Researcher: The target is a cyclic diguanosine monophosphate-binding protein from Candidatus Tenderia electrophaga, or possibly one domain of it, and the design is a helical minibinder of 80 residues.

Target sequence: MTDEKRRFSRIPFDATVLLSTGGKEWRTAMLDISLNGLLVRAPEDWDPVVGQQLNAEILFSDAGPVISAEVAVAHRQDGRVGLQVANIDVDSVAHLRRLVELNLGDAALLNRELELLNWK

Starting binder: SEEEYEKLFRKYMLAVYVLATIKAELEERGGYLDEEIKKKVRESQKKARSGDPEAMKEFIKVAIEVAKKYGFDELLKLLQ

A model of the two together, with the target as the first chain:
């Protein structure tokens, strides 16, 4: 019962992110997620540079949907790396939106995040 | 200019998120984006992802048309 509620109530913070660039791959934990980015634990063998671009695939269960996005390193601190979405297709955003809803627990907050993405 | 491109790219990304929101809200109500519209969205985004400014403008136009077609007036305002 508790495990079933966890599956539907919140995104597990240990969800897996596969990062790749230039033929190199890293597997790490997702720590947080938003409409335009994610926070991951820095892989031990990766030295991120702000602005570095990568592909990110987010896996939140064995059979769950894969979110695929091009991301850029936005910040790094204390063994954590902030990644900003640089490009993403509509279907992956639909999955990302669903995960953010589960993490926030309130779909109304997504509308405010959309307004913040309205870049004039 | 670089500044104009950045503004265009940001609006293109907003259009991606608006379309994803429309898709999600239709599905929540037991509906779906029409298959021809889904194909048009995918094909136009494929061209826009190359970074071509004219393709990005076309994708934004598709997002506006979809928001109008399905009556998503609040989301439409974000694109205009």
């Amino acid at each position: 019962m508790t495990d079933e509620k966890r599956r539907f109530s919140r995104i597990p913070f240990d969800a897996t992110v596969l990062l790749s660039t230039g033929g190199k791959e890293w597997r790490t934990a997702m720590l947080d997620i938003s409409l335009n980015g994610l926070l991951v634990r820095a892989p031990e063998d990766w030295d991120p540079v702000v602005g570095q671009q990568l592909n990110a695939e987010i896996l939140f269960s064995d059979a769950g949907p894969v979110i695929s996005a091009e991301v850029a390193v936005a910040h790094r601190q204390d063994g954590r790396v902030g990644l900003q979405v640089a490009n993403i297709d509509v279907d992956s955003v639909a999955h990302l939106r669903r995960l953010v809803e589960l993490n926030l627990g309130d779909a109304a907050l997504l509308n405010r995040e959309l307004e913040l993405l309205n870049w004039k | 200019s670089e500044e104009e491109y950045e503004k265009l790219f940001r609006k293109y990304m907003l259009a991606v998120y608006v379309l994803a929101t429309i898709k999600a809200e239709l599905e929540e109500r037991g509906g779906y984006l029409d298959e021809e519209i889904k194909k048009k969205v995918r094909e136009s985004q494929k061209k826009a992802r190359s970074g071509d400014p004219e393709a990005m403008k076309e994708f934004i136009k598709v997002a506006i048309e979809v928001a109008k077609k399905y009556g998503f007036d609040e989301l439409l305002k974000l694109l205009q």

Where is the site?

Modeller: It spans the target's helical stretches around V90 to E101 and L110 to E115, with nearby strand and loop residues such as L35, E70, N87 and I88. The binder meets it mainly with helices 1 and 2. All structures and binding effects here are computed predictions, and none is an experimental measurement.

Researcher: Take K11E/A20I, both in binder helix 1. K11 grazes the target's W119, and A20 rests against its V93 and A94. What happens?

Modeller: The pair is expected to reduce affinity sharply, and the mutant has no reliable docked position. Isoleucine may be too bulky for alanine's place, but the charge reversal at 11 comes with it, so neither can be blamed alone. The starting design remains the incumbent, the best so far against which each mutant is compared.

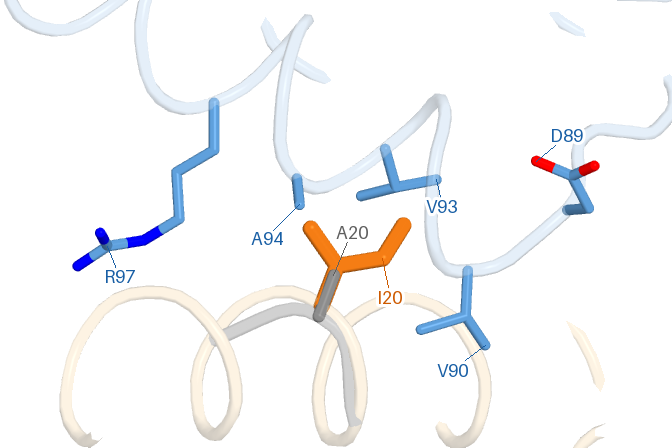
A20I laid onto the incumbent's pose near target D89, V90, V93, A94 and R97, with the old side chain gray, the new one orange and target residues blue. Here and below, any dashes link polar atoms that lie close in one sampled model; the description keeps to bonds found in a majority of the models.

Researcher: What about Q80N? Q80 ends the binder chain and has no lasting contact with the target.

Modeller: Affinity is expected to stay about the same. N80 also stays clear of the target, so shortening this amide probably has little to act on. The incumbent keeps Q80.

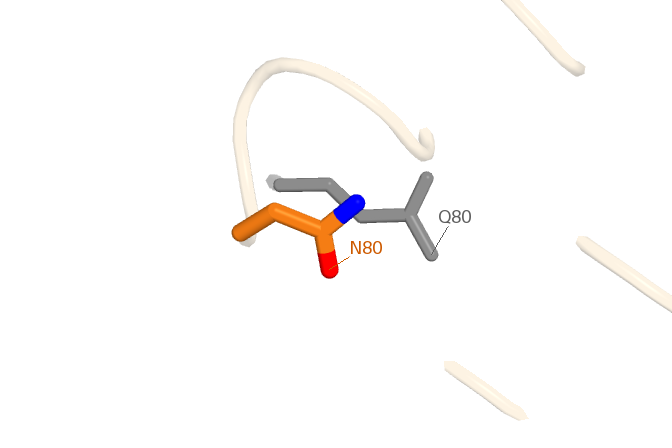
Q80N, with no target residue close enough to be drawn.

Researcher: And A20W alone, replacing the methyl group that meets target V93 and A94?

Modeller: A large drop in affinity is expected. No dependable complex emerges, and A20 stays. The helices probably approach too closely here to admit an indole ring.

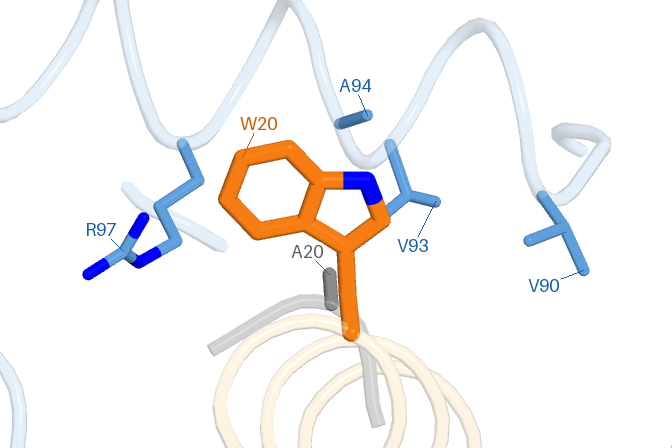
A20W beside target V90, V93, A94 and R97.

Researcher: In binder helix 2, Q45 hydrogen-bonds to the backbone of target I88 and V90 and lies against D89. How does Q45L fare?

Modeller: It is expected to reduce affinity greatly, leaving the binding arrangement uncertain. Leucine is similar in size but its side chain cannot hydrogen-bond, so it would probably cover polar backbone groups without satisfying them. Q45 is retained.

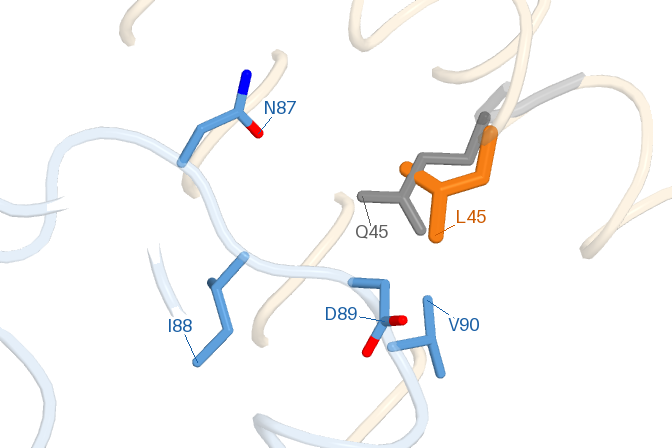
Q45L laid onto the incumbent's pose, with target N87, I88, D89 and V90.

Researcher: Consider L14Q/E27S in helix 1. Binder L14 touches target N118, while E27 has no consistent partner.

Modeller: Together they are expected to reduce affinity, and neither is kept. Q14 contacts W119 instead of N118, and S27 finds no partner. Losing a hydrophobic side chain at 14 could be the cost, though this mutant cannot separate the two changes.

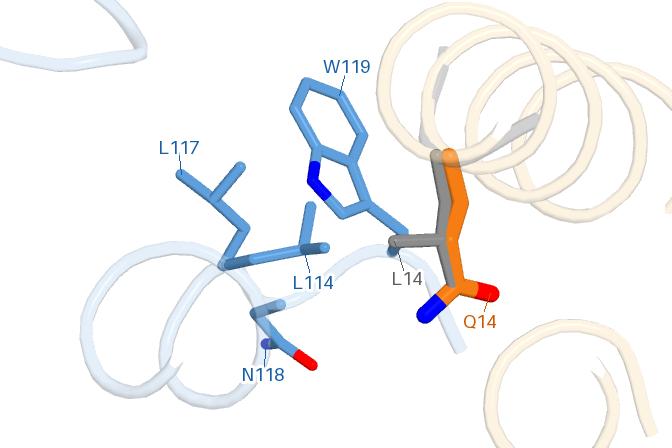
L14Q among target L114, L117, N118 and W119.

Researcher: What does A20V do at the contact with target V93 and A94?

Modeller: Expected affinity falls steeply, and the mutant cannot be placed on the target with any certainty. Valine adds only two methyl groups, yet fares like tryptophan. That suggests there is almost no spare room, and valine's branching also suits a helix less well. Alanine stays.

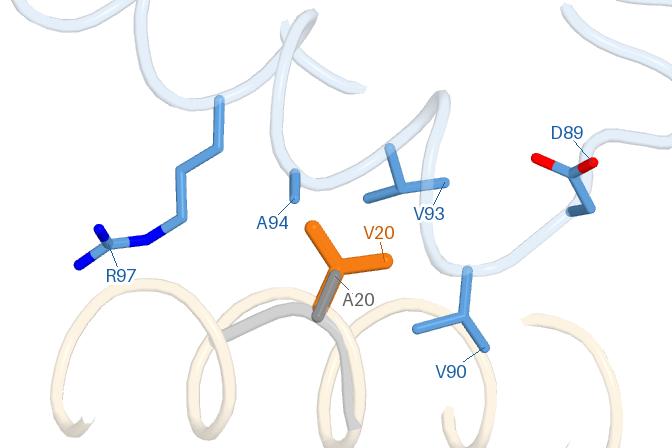
A20V laid onto the incumbent's pose, near target D89, V90, V93, A94 and R97.

Researcher: Suppose L14E replaces the binder leucine that touches N118, with nothing else changed.

Modeller: That is expected to reduce affinity, so L14 remains. Like glutamine, E14 contacts W119 instead. The target's L114 and L117 are close by, and a carboxylate is probably a poor neighbour for them.

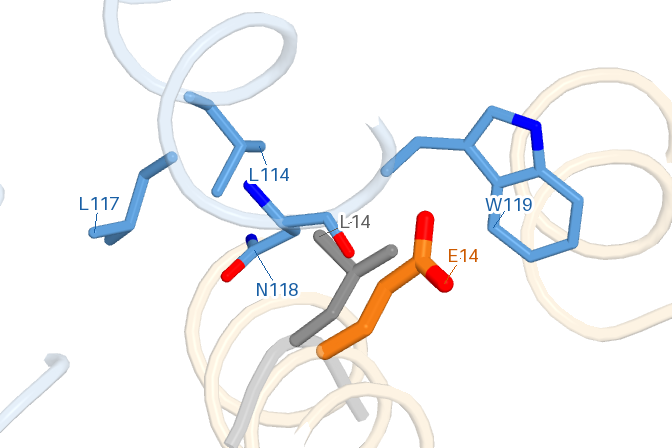
L14E with target L114, L117, N118 and W119.

Researcher: How about E28D? Binder E28, further along helix 1, makes no persistent contact with the target.

Modeller: This mutation is expected to enhance affinity, and the mutant becomes the incumbent. D28 sits near the target's E101, a like charge that would ordinarily repel it. The contacts do not explain the gain.

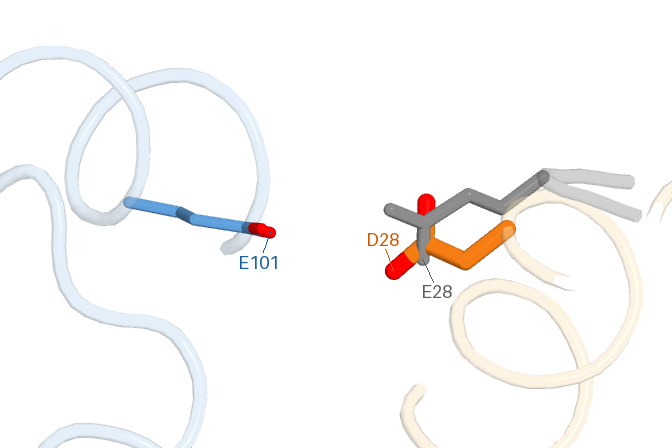
E28D near target E101.

Researcher: With D28 in place, what follows from F9Y? Binder F9, in helix 1, only brushes target A86 and N87.

Modeller: Higher affinity is expected, and Y9 joins D28 in the incumbent. The tyrosine hydrogen-bonds to the backbone of A86. It keeps the aromatic ring and adds only a hydroxyl, which plausibly turns a glancing contact into a specific one at the target's strand.

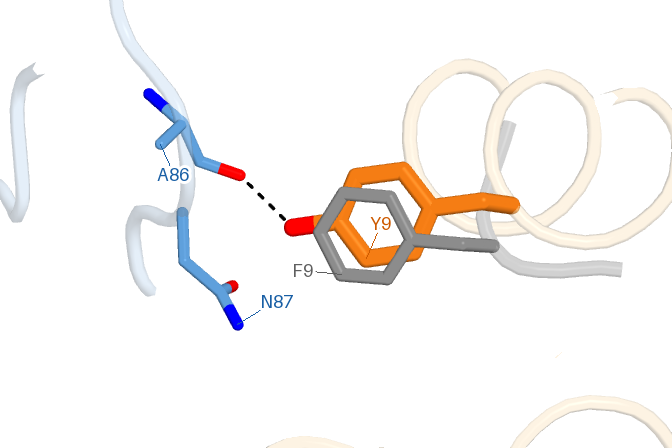
F9Y beside target A86 and N87.

Researcher: Now L14Q by itself. In this incumbent, binder L14 nestles against target L114, L117 and N118.

Modeller: The mutation is expected to reduce affinity and is not adopted. Q14 trades those contacts for W119. Elsewhere, binder E25 loses a hydrogen bond to target N111, and D28 is no longer near E101. Since neutral glutamine and charged glutamate both fall short, the likely cost is the loss of leucine's nonpolar packing, rather than charge alone.

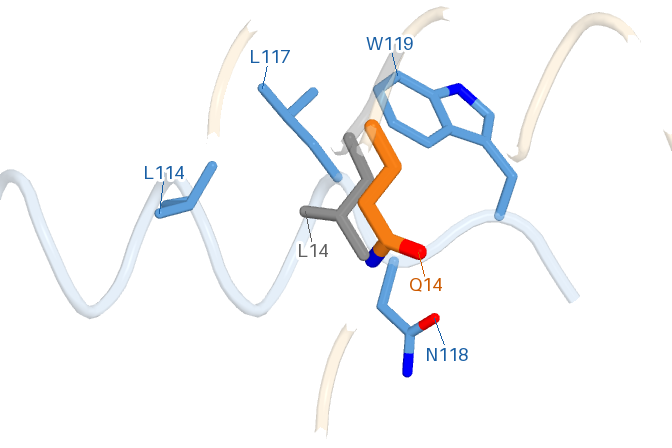
L14Q on the Y9/D28 binder, with target L114, L117, N118 and W119.

Researcher: What of Y17W/L75Y? Binder Y17, in helix 1, hydrogen-bonds to the backbone of target L35 and fits among L35, I88, V93, L114 and L117. L75, in helix 4, just skims L114.

Modeller: This mutant is expected to reduce affinity severely, so the incumbent stands. W17 keeps much of the packing and reaches L96 and R97, but loses I88 and the backbone hydrogen bond. Y75 makes no regular contact. The binder's M13 also leaves A86, and the bond from E25 to N111 goes. The pocket may need tyrosine's shape and hydroxyl more than extra surface, although the share due to L75Y is unknown.

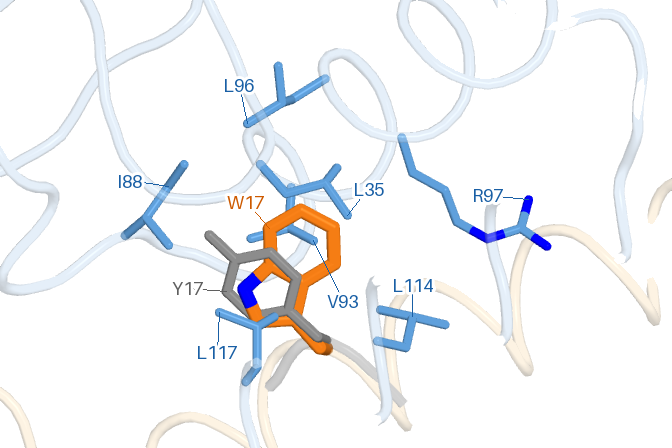
Y17W surrounded by target L35, I88, V93, L96, R97, L114 and L117.

Researcher: Also in binder helix 4, L78 leans on target L114 and E115. What is the outlook for L78Y?

Modeller: Lower affinity is expected, and L78 stays. Y78 keeps both neighbours, adds N118 and hydrogen-bonds to E115. Binder K77 gains a salt bridge to E115 and Y12 gains packing against N87, while E25 loses its bond to N111. These contacts do not readily account for the decline, which shows that a busier interface need not score as a better one.

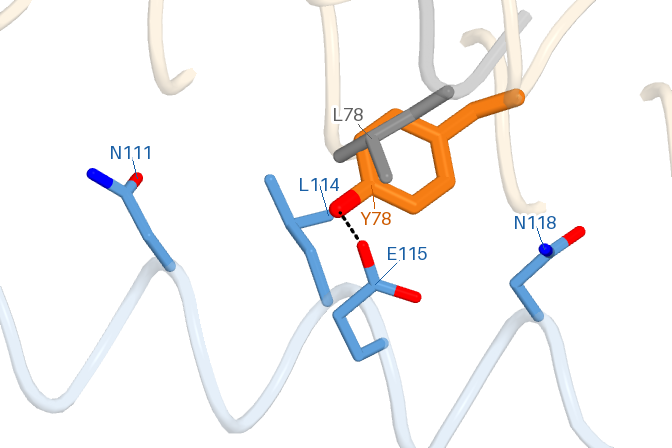
L78Y with target N111, L114, E115 and N118.

Researcher: Binder R10, in helix 1, lies along the target's terminal K120 and hydrogen-bonds to its backbone. How does R10K compare?

Modeller: It is expected to reduce affinity, so arginine is kept. K10 touches W119 and loses the hydrogen bond. The charge is unchanged, which suggests that arginine's reach and its broad hydrogen-bonding group are what help.

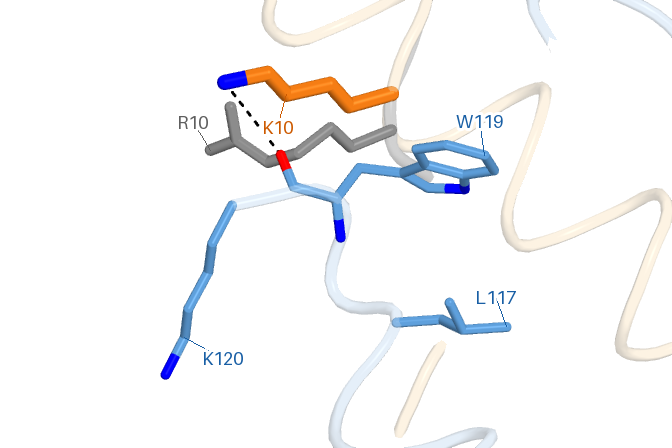
R10K near target L117, W119 and K120.

Researcher: What does A20W do now that the binder carries Y9 and D28? A20 still faces target V93 and A94.

Modeller: Again it is expected to reduce affinity drastically, with no trustworthy docking. The gains elsewhere apparently cannot offset crowding at this spot, and A20 is preserved.

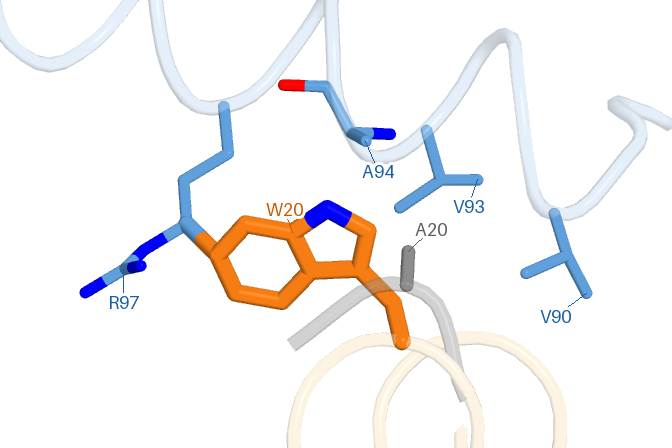
A20W on the Y9/D28 binder, with target V90, V93, A94 and R97.

Researcher: And Y12R? Binder Y12, in helix 1, forms a hydrogen bond with target N87.

Modeller: A major loss of affinity is expected, and the complex becomes poorly defined. Arginine can hydrogen-bond too, but it swaps a rigid ring for a flexible, charged chain. The ring may support the interface or the binder's own fold, though the lone contact does little to explain so large an effect. Y12 remains.

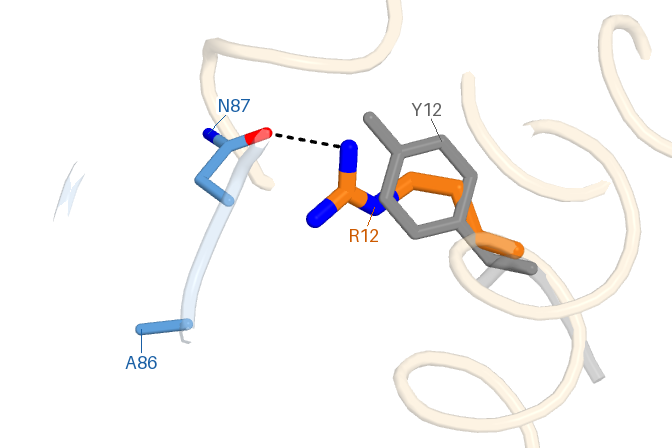
Y12R beside target A86 and N87.

Researcher: Take R42L/Q45R in helix 2. Binder R42 makes a salt bridge with target D91, and Q45 bonds to the backbone of I88 and V90.

Modeller: The combination is expected to reduce affinity heavily, and it yields no credible binding arrangement. Neither mutation is carried forward. Leucine cannot make the salt bridge, and arginine lacks glutamine's compact pairing of a hydrogen-bond donor and acceptor. The second point fits the Q45L result, but these two changes are not separated.

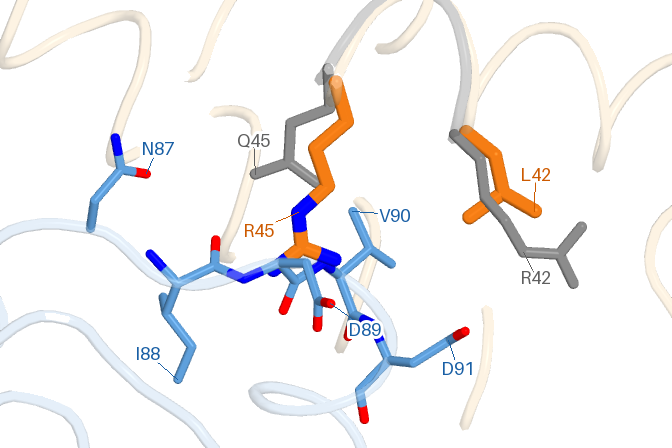
R42L/Q45R laid onto the incumbent's pose, with target N87, I88, D89, V90 and D91.

Researcher: What about T21F/A24V in helix 1? Binder T21 contacts target R97, and A24 lightly touches R97 and R98.

Modeller: The pair is expected to enhance affinity, making this mutant the incumbent. F21 reaches L35, L110 and L114 while keeping R97, and V24 settles against A94, R97 and R98. Both probably fill space left open by smaller residues, including along the nonpolar stems of the arginines, though neither can take the credit alone. The gain comes despite losing the hydrogen bonds from binder Y12 to N87 and E25 to N111, and R49's packing against N87.

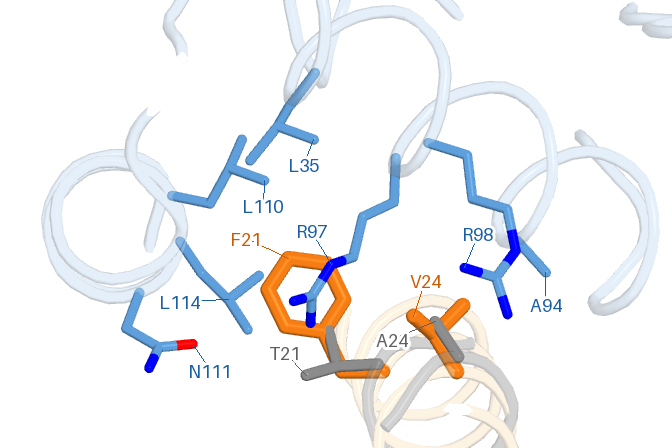
T21F/A24V among target L35, A94, R97, R98, L110, N111 and L114.

Researcher: Which design is best overall?

Modeller: The one carrying F9Y/T21F/A24V/E28D. Its predicted affinity is far higher than that of the start, and its interface is modelled with confidence.

Final binder: SEEEYEKLYRKYMLAVYVLAFIKVELEDRGGYLDEEIKKKVRESQKKARSGDPEAMKEFIKVAIEVAKKYGFDELLKLLQ

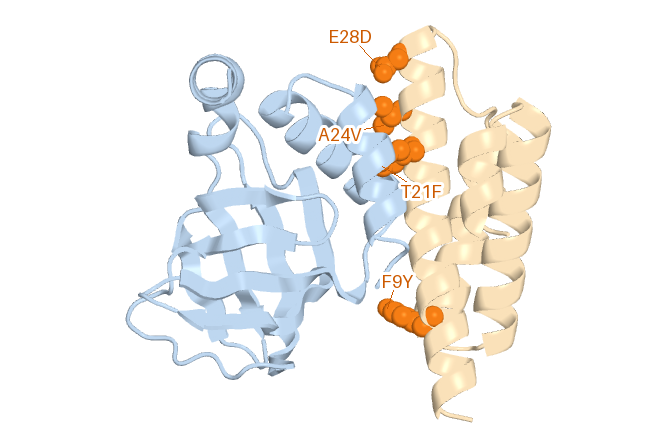
The final complex, with the target pale blue, the binder pale orange and side chains that differ from the start as orange spheres.

Researcher: So what does this target want from a binder?

Modeller: The predictions favor a hydrophobic face on binder helix 1, sized position by position. Y17 fits among target L35, I88, V93 and L114, while A20 stays small against V90, V93 and A94. F21 and V24, as a pair, add bulk where there appears to be room. M13 covers A86 and N87, V16, L19 and V41 gather around target V90, and L78 meets L114.

They also favor hydrogen bonds to the target's backbone, from tyrosines at binder positions 9 and 17 and glutamine at 45. Around the rim, the final model pairs binder E25 with R97, E27 and D28 with R98, and R49 with E70 and D89, although D28 remains near E101.

The changes they disfavor are enlarging A20, replacing Q45, making L14 polar, and the mutations R10K, Y12R, L78Y and Y17W/L75Y. R10, Y12 and L14 appear worth keeping even though they are not among the final model's main contacts. Extra bulk is favored only where the target seems to have space for it and the backbone hydrogen bonds survive.